Client: What is the starting design, and how does it sit on its target?

Consultant: It is a 94-residue minibinder for a SUKH-4 family immunity protein from Bacillus.

Target sequence: MPIDYQSYWFIGTTGSGDPLCIDERTNKVVYLHHDNNYEEIFINSSIHQFAESLLLFSKLIDEAIHINGEFAFLDNEIQGSVRIWFENEVRRIDPKAVEKNTFWSEELANLTE

Starting binder: MRREELRALFRALYSADSRAERRAIAKEIAKNFGEDEIAAVRRDLDGAQARPFKPRDVPLRELRRFNSPKGYVLVPLSDSFLNVLFDPEEVVRQ

Predicted complex (target, then binder):
């Protein structure tokens, strides 16, 4: 076992089934990446900030659909201005969430492709 | 709806090596299956997935101010589906 999991509270799973957790010592939200020896990957500094970020992402999806149609998000048809808006909002809410090698930084990178 | 087909697509999604591949599979799932079907298969697969460890489970009653009354909330992402034990609107409202 690469880490002590007694401080983690299970709050869900990623798309690949990785545990989403709150680290009770720091209140941060992380996931444990199953392909990298369950490496802790940072998501947000708190569950409140994570919830806010998820709501912002839902708005990004809605805006993409509004501008480019029903399948816009799935087809990665997201305007640069919408992506920049989302990135800036997450940075405002939780600047650590948009640092390198974070969950949200990876999601932001996916949106540009 | 054909649960075996959806289960196979999720196994492919879990095994995919690239973002492009995961996005294509996620699109196929979202296009052909309803939210309730997806949630049901995800619960089965997540429960059966082998892990070398398990974080502490928190009973739903201890998280109830965060959790959806119906359990998991499915959140689509660019190349996958996130399952959370809380309703983001409920959490923000606190």
């Amino acid at each position: 076992m690469p880490i002590d999991y007694q401080s983690y509270w299970f709050i869900g799973t990623t798309g690949s089934g990785d545990p989403l957790c709150i680290d009770e010592r720091t209140n941060k939200v992380v996931y444990l990446h199953h392909d990298n020896n369950y490496e802790e990957i940072f998501i947000n500094s708190s569950i409140h900030q994570f919830a806010e970020s998820l709501l912002l992402f839902s708005k990004l999806i809605d805006e993409a659909i509004h501008i480019n149609g029903e399948f816009a998000f799935l087809d990665n048809e997201i305007q640069g201005s919408v992506r920049i808006w989302f990135e800036n909002e997450v940075r405002r809410i939780d600047p650590k969430a948009v640092e390198k090698n974070t969950f949200w930084s990876e999601e932001l990178a996916n949106l540009t492709e | 709806m054909r649960r075996e087909e959806l289960r196979a697509l999720f196994r492919a999604l879990y095994s995919a090596d690239s973002r492009a591949e995961r996005r294509a599979i996620a699109k196929e799932i979202a296009k052909n299956f309803g939210e309730d079907e997806i949630a049901a298969v995800r619960r089965d697969l997540d429960g059966a997935q082998a892990r070398p460890f398990k974080p502490r489970d928190v009973p739903l009653r201890e998280l109830r101010r965060f959790n959806s009354p119906k359990g998991y909330v499915l959140v689509p992402l660019s190349d996958s589906f996130l399952n959370v034990l809380f309703d983001p609107e409920e959490v923000v409202r606190q």

The binder's second strand and the loop after it run along target residues Ile11 to Gly15, pairing backbone to backbone. Binder Phe86, Pro88, Val91 and Val92 cover a largely hydrophobic face of the target helix spanning Ile47 to Leu55. A binder loop carrying Phe53 and Arg56 lies against the target's N-terminal region, while the binder's second helix reaches target Leu74, Asp75 and Asn110. However plausible they seem, all structures and binding effects here are computed, not measured.

Client: What happens if binder Asp46 goes to Asn?

Consultant: That is predicted to be harmful. Asp46, in the third helix, hydrogen-bonds to target Thr13 and rests against it. The mutant has no reliable pose to inspect, but an amide is generally a weaker acceptor than a carboxylate, which may undermine that bond.

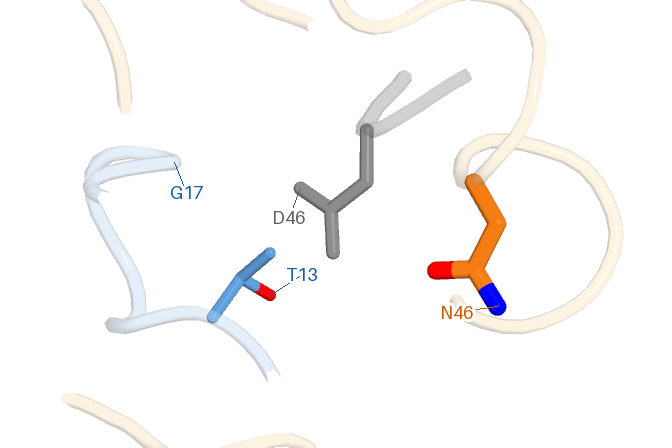
Asp46 to Asn near target Thr13 and Gly17, with the old side chain gray, the new one orange and target residues blue. The close-ups each come from a single predicted structure, whose polar contacts are dashed; a bond that most other predictions lack is treated as absent in the text.

Client: And Arg56 to Trp?

Consultant: The predicted effect is negative. This loop arginine forms a salt bridge with target Glu24, touches Gln6 and Trp9, and hydrogen-bonds to the backbones of Gln6 and Tyr8. With tryptophan, the binder's placement becomes uncertain. Perhaps the loop cannot accommodate such a large, rigid ring.

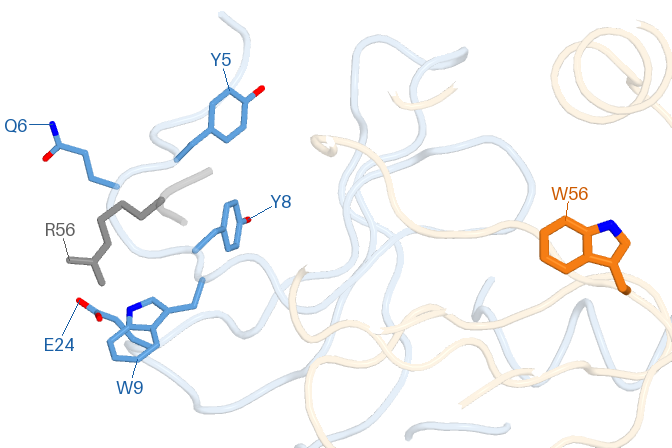
Arg56 to Trp beside target Gln6, Tyr8, Trp9 and Glu24.

Client: How about its neighbor, Asp57 to Phe?

Consultant: It is predicted to be harmful. Asp57 has no lasting contact with the target, yet the mutant lacks a dependable pose. The contacts don't explain this, though a change in the loop's shape is possible.

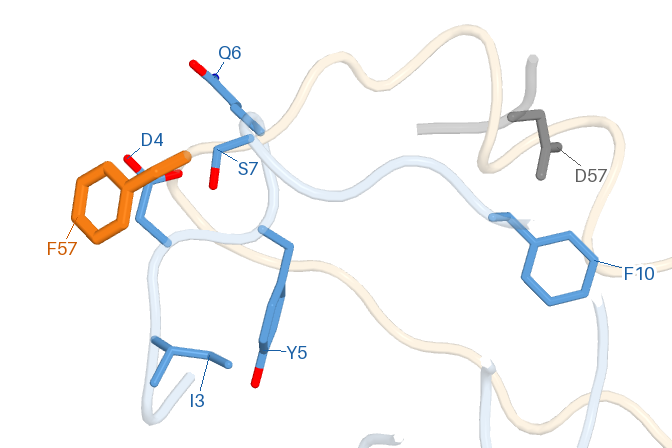
Asp57 to Phe with target Ile3, Tyr5, Gln6 and Phe10.

Client: What does Leu77 to Ala do?

Consultant: The change is predicted to be harmless. Leu77, in the first strand, leans on target Phe57 and Phe103. Alanine gives up both contacts, and binder Arg56 slips off target Gln6, so these contacts seem dispensable here. With nothing gained, the starting sequence remains the working design.

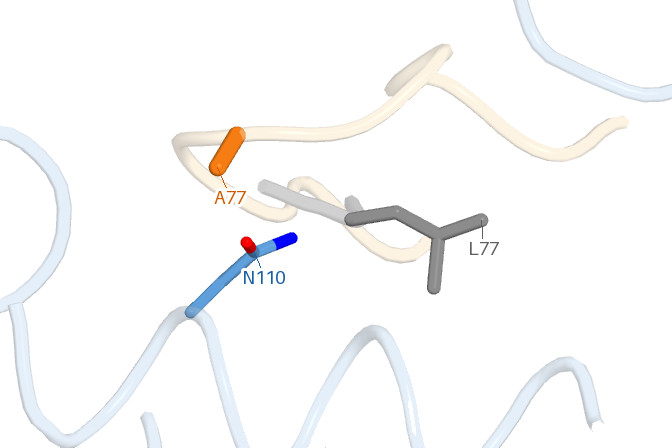
Leu77 to Ala, with target Asn110 drawn.

Client: What about Glu89 to Met?

Consultant: The predicted effect is strongly negative. Glu89, in the last helix, lies against target Leu55. Methionine might seem a natural partner for leucine, but no trustworthy pose emerges, and that contact cannot explain why. Glutamate may help by stabilizing the start of its own helix.

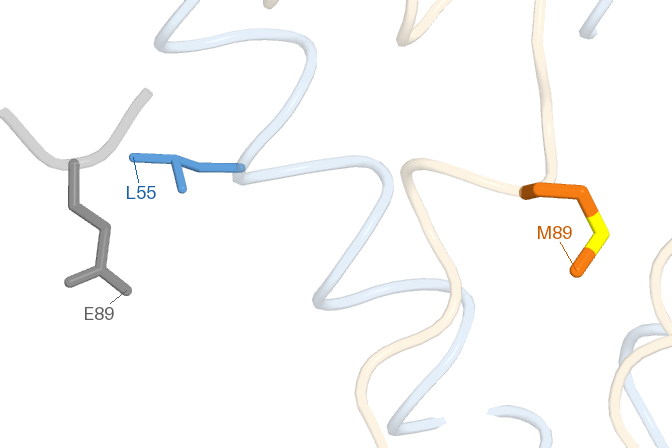
Glu89 to Met next to target Leu55.

Client: And Val84 to Tyr?

Consultant: This one is predicted to be very harmful. Valine, in the second strand, just grazes target Ile11, Gly12, Leu20 and Phe50. The mutant has no convincing placement. Light contact need not mean spare room: a tyrosine ring probably crowds this spot and pushes the paired backbones apart.

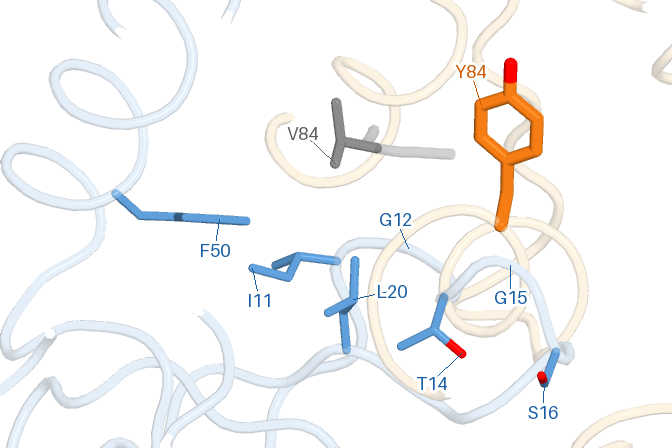
Val84 to Tyr among target Ile11, Gly12, Leu20 and Phe50.

Client: One position along, what about Leu85 to Tyr?

Consultant: It is predicted to be helpful, and the mutant becomes the working design. Tyrosine keeps leucine's contacts with target Phe10 and Ile11, preserves the backbone bond to Ile11, and adds Gly12. A flat ring can lie close over glycine, which may explain the gain. Elsewhere, binder Arg19 picks up target Glu113 and binder Leu77 picks up Glu107, while binder Leu82 leaves Thr14.

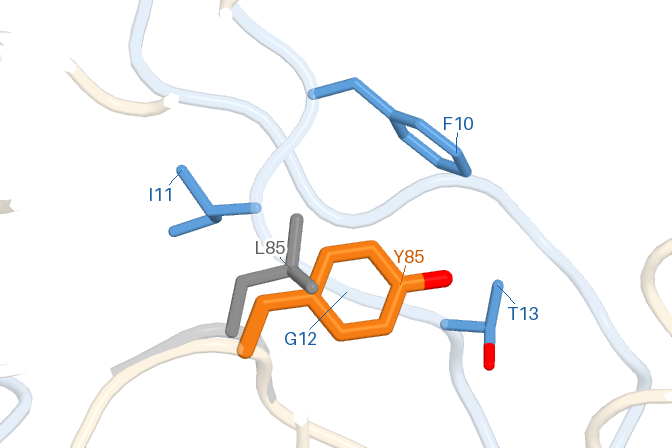
Leu85 to Tyr alongside target Phe10, Ile11, Gly12 and Thr13.

Client: How does Asn83 to Met fare?

Consultant: The predicted effect is positive, so Met83 joins Tyr85 in the working design. Both residues make the same backbone hydrogen bond to target Thr13, and the only new contact is between binder Pro76 and target Ile61. Methionine suits a strand better than asparagine does, so it may steady the pairing.

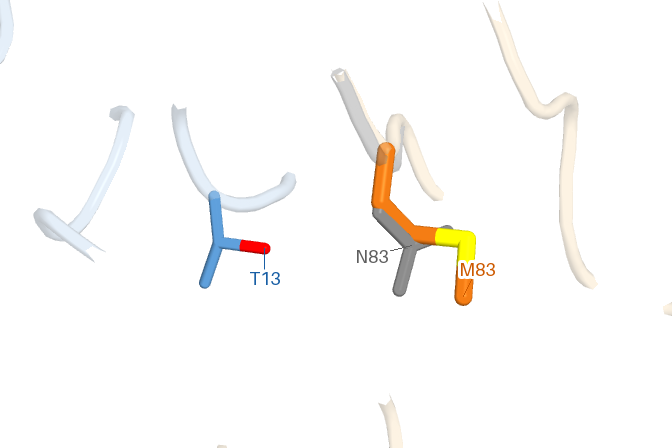
Asn83 to Met opposite target Thr13.

Client: What does Asp46 to Asn do in this background?

Consultant: Again it is predicted to be harmful, this time with a pose to examine. Asparagine loses the hydrogen bond and packing with target Thr13 and touches Gly17 instead. Binder Pro76 and Val91 also lose target Ile61 and His48, respectively, although binder Lys27 gains Leu74. Both Asn46 mutants suggest that Thr13 favors a carboxylate.

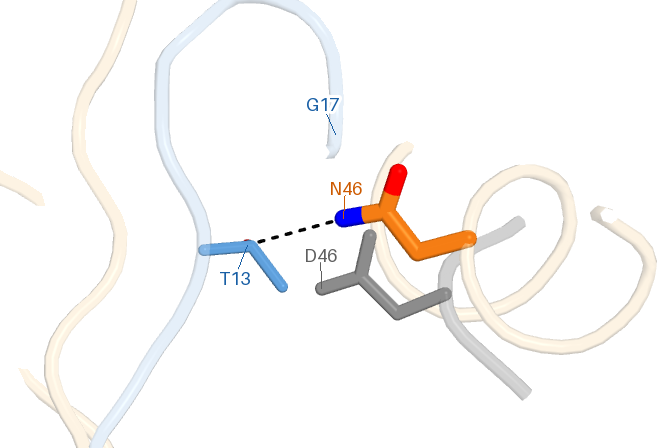
Asp46 to Asn with target Thr13 and Gly17.

Client: And Arg56 to Leu?

Consultant: That is predicted to be helpful, and Leu56 enters the working design. Arginine's salt bridge to target Glu24 and its contacts with Gln6 and Trp9 give way to hydrophobic packing on Ile11. The loop rearranges: binder Lys54 now bonds to the backbones of target Gln6 and Tyr8, binder Phe53 gains Phe10, and binder Pro59 leaves Trp9. Lysine apparently inherits arginine's role, while leucine seems to fit where the bulkier tryptophan may not.

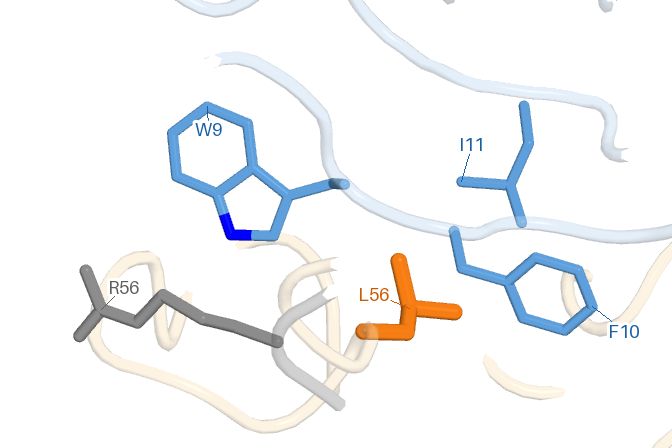
Arg56 to Leu near target Trp9, Phe10 and Ile11.

Client: What comes of Arg19 to Tyr?

Consultant: It is predicted to be severely harmful. In the working design, this second-helix arginine forms salt bridges with target Glu106 and Glu113 and a hydrogen bond with Asn110. Tyrosine leaves the pose unresolved, plausibly because it brings no positive charge to this acidic patch.

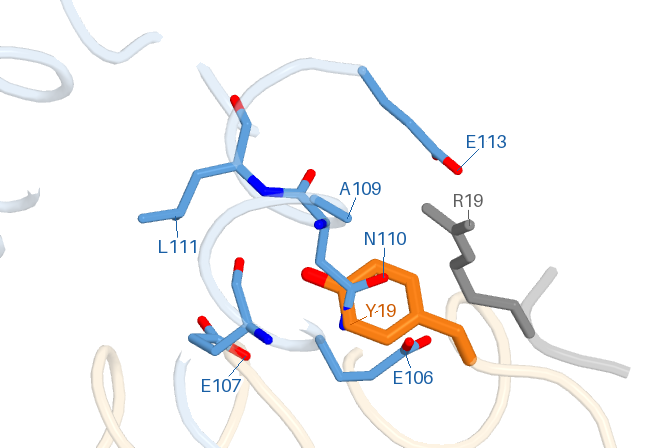
Arg19 to Tyr facing target Glu106, Asn110 and Glu113.

Client: What about Phe66 to Tyr?

Consultant: The predicted effect is neutral, and the working design keeps Phe66. This fourth-helix residue touches target Ile47 in the starting design, but at this stage neither ring makes a persistent contact. Elsewhere, binder Leu13 and Pro59 gain target Ser16 and Trp9, respectively, and binder Val91 loses Ile47, to no net effect.

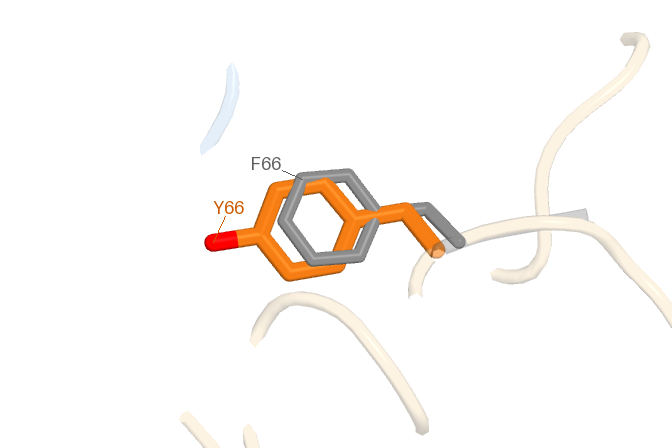
Phe66 to Tyr, with no target residue close enough to draw.

Client: And Lys54 to Arg?

Consultant: The swap is predicted to be harmless, with no advantage, so lysine stays. Arginine retains the salt bridge to target Glu24, the contact with Trp9 and the bonds to the backbones of Gln6, Tyr8 and Phe10, though it loses packing on Gln6 and Tyr8. Either long, positive side chain seems to serve.

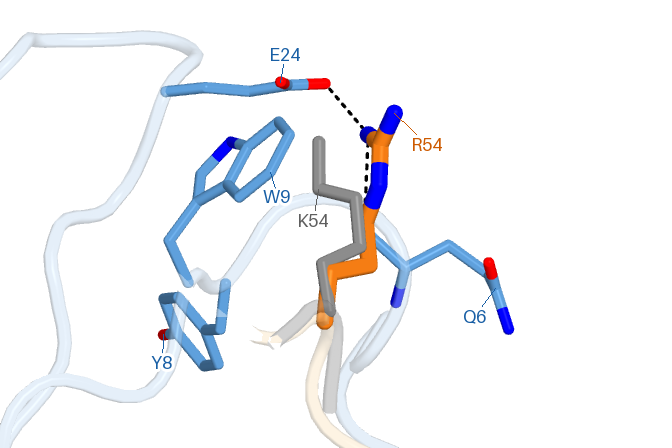
Lys54 to Arg beside target Gln6, Tyr8, Trp9 and Glu24.

Client: How about Pro55 to Phe?

Consultant: Its predicted effect is negligible. In the rearranged loop, proline only brushes target Trp9. Phenylalanine settles against it, while binder Leu82 loses target Phe103. An added aromatic contact evidently doesn't guarantee a gain, and Pro55 remains.

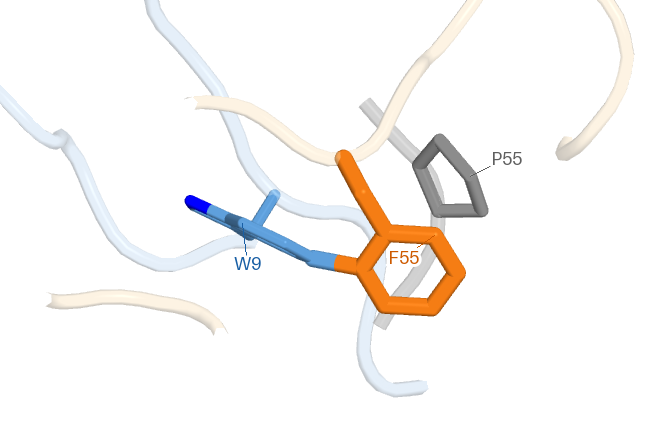
Pro55 to Phe next to target Trp9.

Client: What does Lys31 to Gln do?

Consultant: It is predicted to be harmless, though it isn't adopted. Lys31, in the second helix, lies on target Phe71 and Leu74 and forms a salt bridge with Asp75. Glutamine keeps only a faint touch on Leu74. Binder Lys27 also pairs with Asp75, which may make the lost charge redundant.

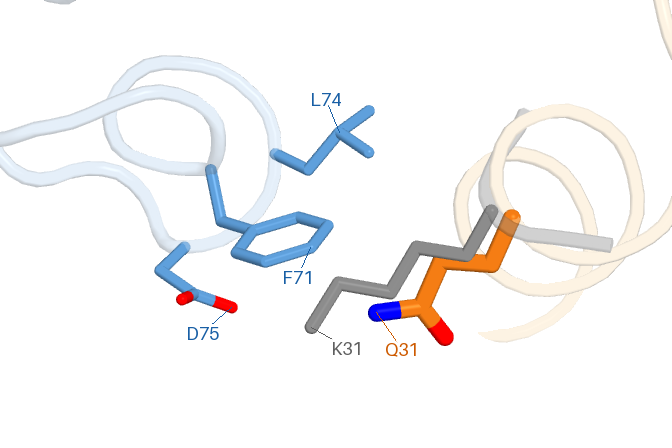
Lys31 to Gln near target Phe71, Leu74 and Asp75.

Client: And Phe53 to His?

Consultant: The predicted effect is about neutral, so Phe53 stays. It nestles among target Tyr5, Tyr8, Phe10, Pro19, Cys21 and Leu32, whereas the smaller, more polar histidine keeps only Phe10 and Pro19. New contacts from binder Lys27 to target Leu74 and binder Arg42 to target Gly15 might compensate, but the tolerance is not clearly explained.

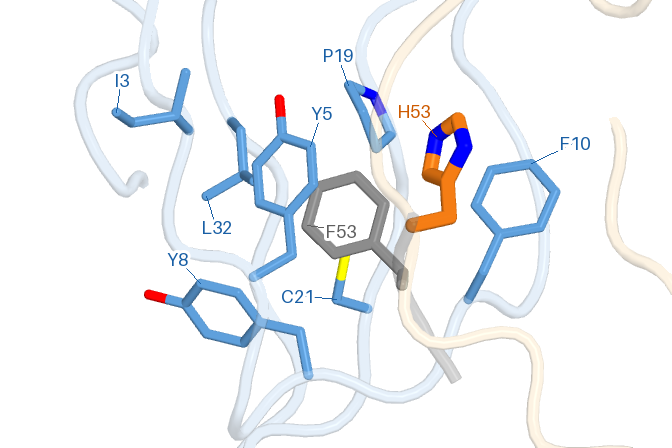
Phe53 to His among target Tyr5, Tyr8, Phe10, Pro19, Cys21 and Leu32.

Client: What happens with Ser80 to Tyr?

Consultant: This mutation is predicted to be harmful. Serine, at the start of the second strand, hydrogen-bonds to the backbone of target Gly15. Tyrosine trades that for packing on Leu74. Other binder residues gain contacts, but binder Ala30 and Val75 lose target Leu74 and Phe57, respectively. A small hydroxyl side chain probably fits this backbone better than a large ring.

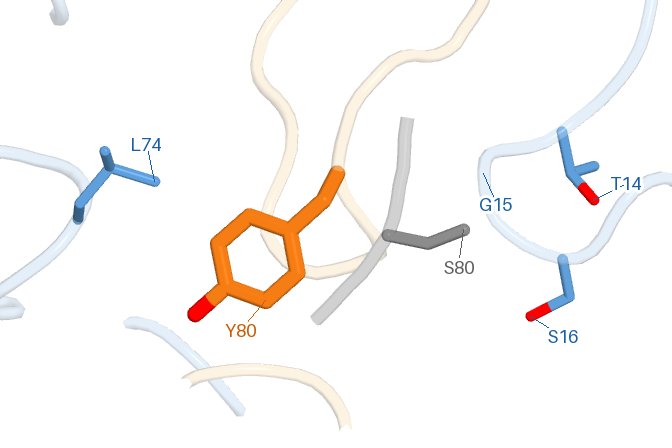
Ser80 to Tyr with target Thr14, Gly15, Ser16 and Leu74.

Client: And Arg19 to Met?

Consultant: The predicted effect is heavily negative. Methionine is long and flexible, but cannot replace arginine's salt bridges to target Glu106 and Glu113 or its hydrogen bond to Asn110, and no credible pose results. Taken with the tyrosine mutant, this suggests the patch needs charge and hydrogen-bond donors, beyond mere bulk.

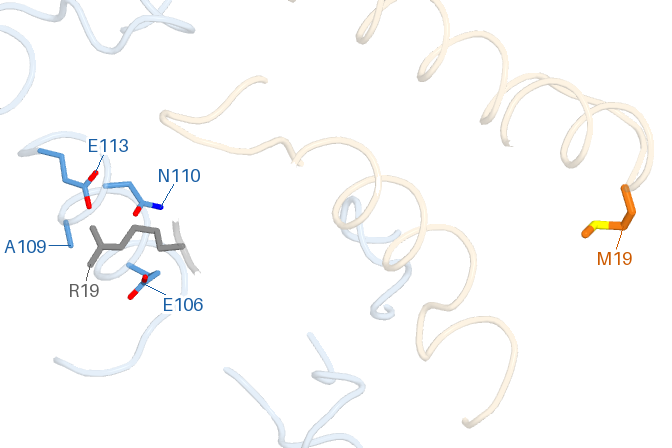
Arg19 to Met facing target Glu106, Asn110 and Glu113.

Client: Which design comes out best overall?

Consultant: The one carrying Leu85 to Tyr, Asn83 to Met and Arg56 to Leu. It is predicted to bind far better than the starting design, and its interface is modelled with confidence.

Final binder: MRREELRALFRALYSADSRAERRAIAKEIAKNFGEDEIAAVRRDLDGAQARPFKPLDVPLRELRRFNSPKGYVLVPLSDSFLMVYFDPEEVVRQ

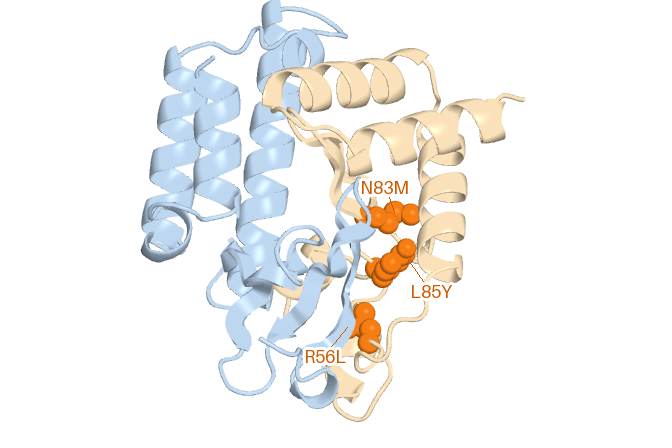
The final complex, with the target pale blue, the binder pale orange and the side chains that differ from the start as orange spheres.

Client: So what does this target want from a binder?

Consultant: The predictions favor backbone pairing along target Ile11 to Gly15, with a small hydrogen-bonding residue at binder position 80, strand-friendly methionine at 83, compact valine at 84 and tyrosine at 85. Binder Phe86, Pro88, Val91 and Val92 supply hydrophobic cover for the adjacent target helix, although no mutant tests them.

Around that core, they favor Arg19 facing the target's acidic patch, Asp46 at target Thr13, lysine or arginine at 54 for target Glu24, and leucine at 56 against target Ile11. Binder positions 31, 53, 55, 66 and 77 tolerate the substitutions tried.

They argue against uncharged replacements for binder Arg19 or Asp46, large rings at 56, 57, 80 or 84, and methionine in place of Glu89.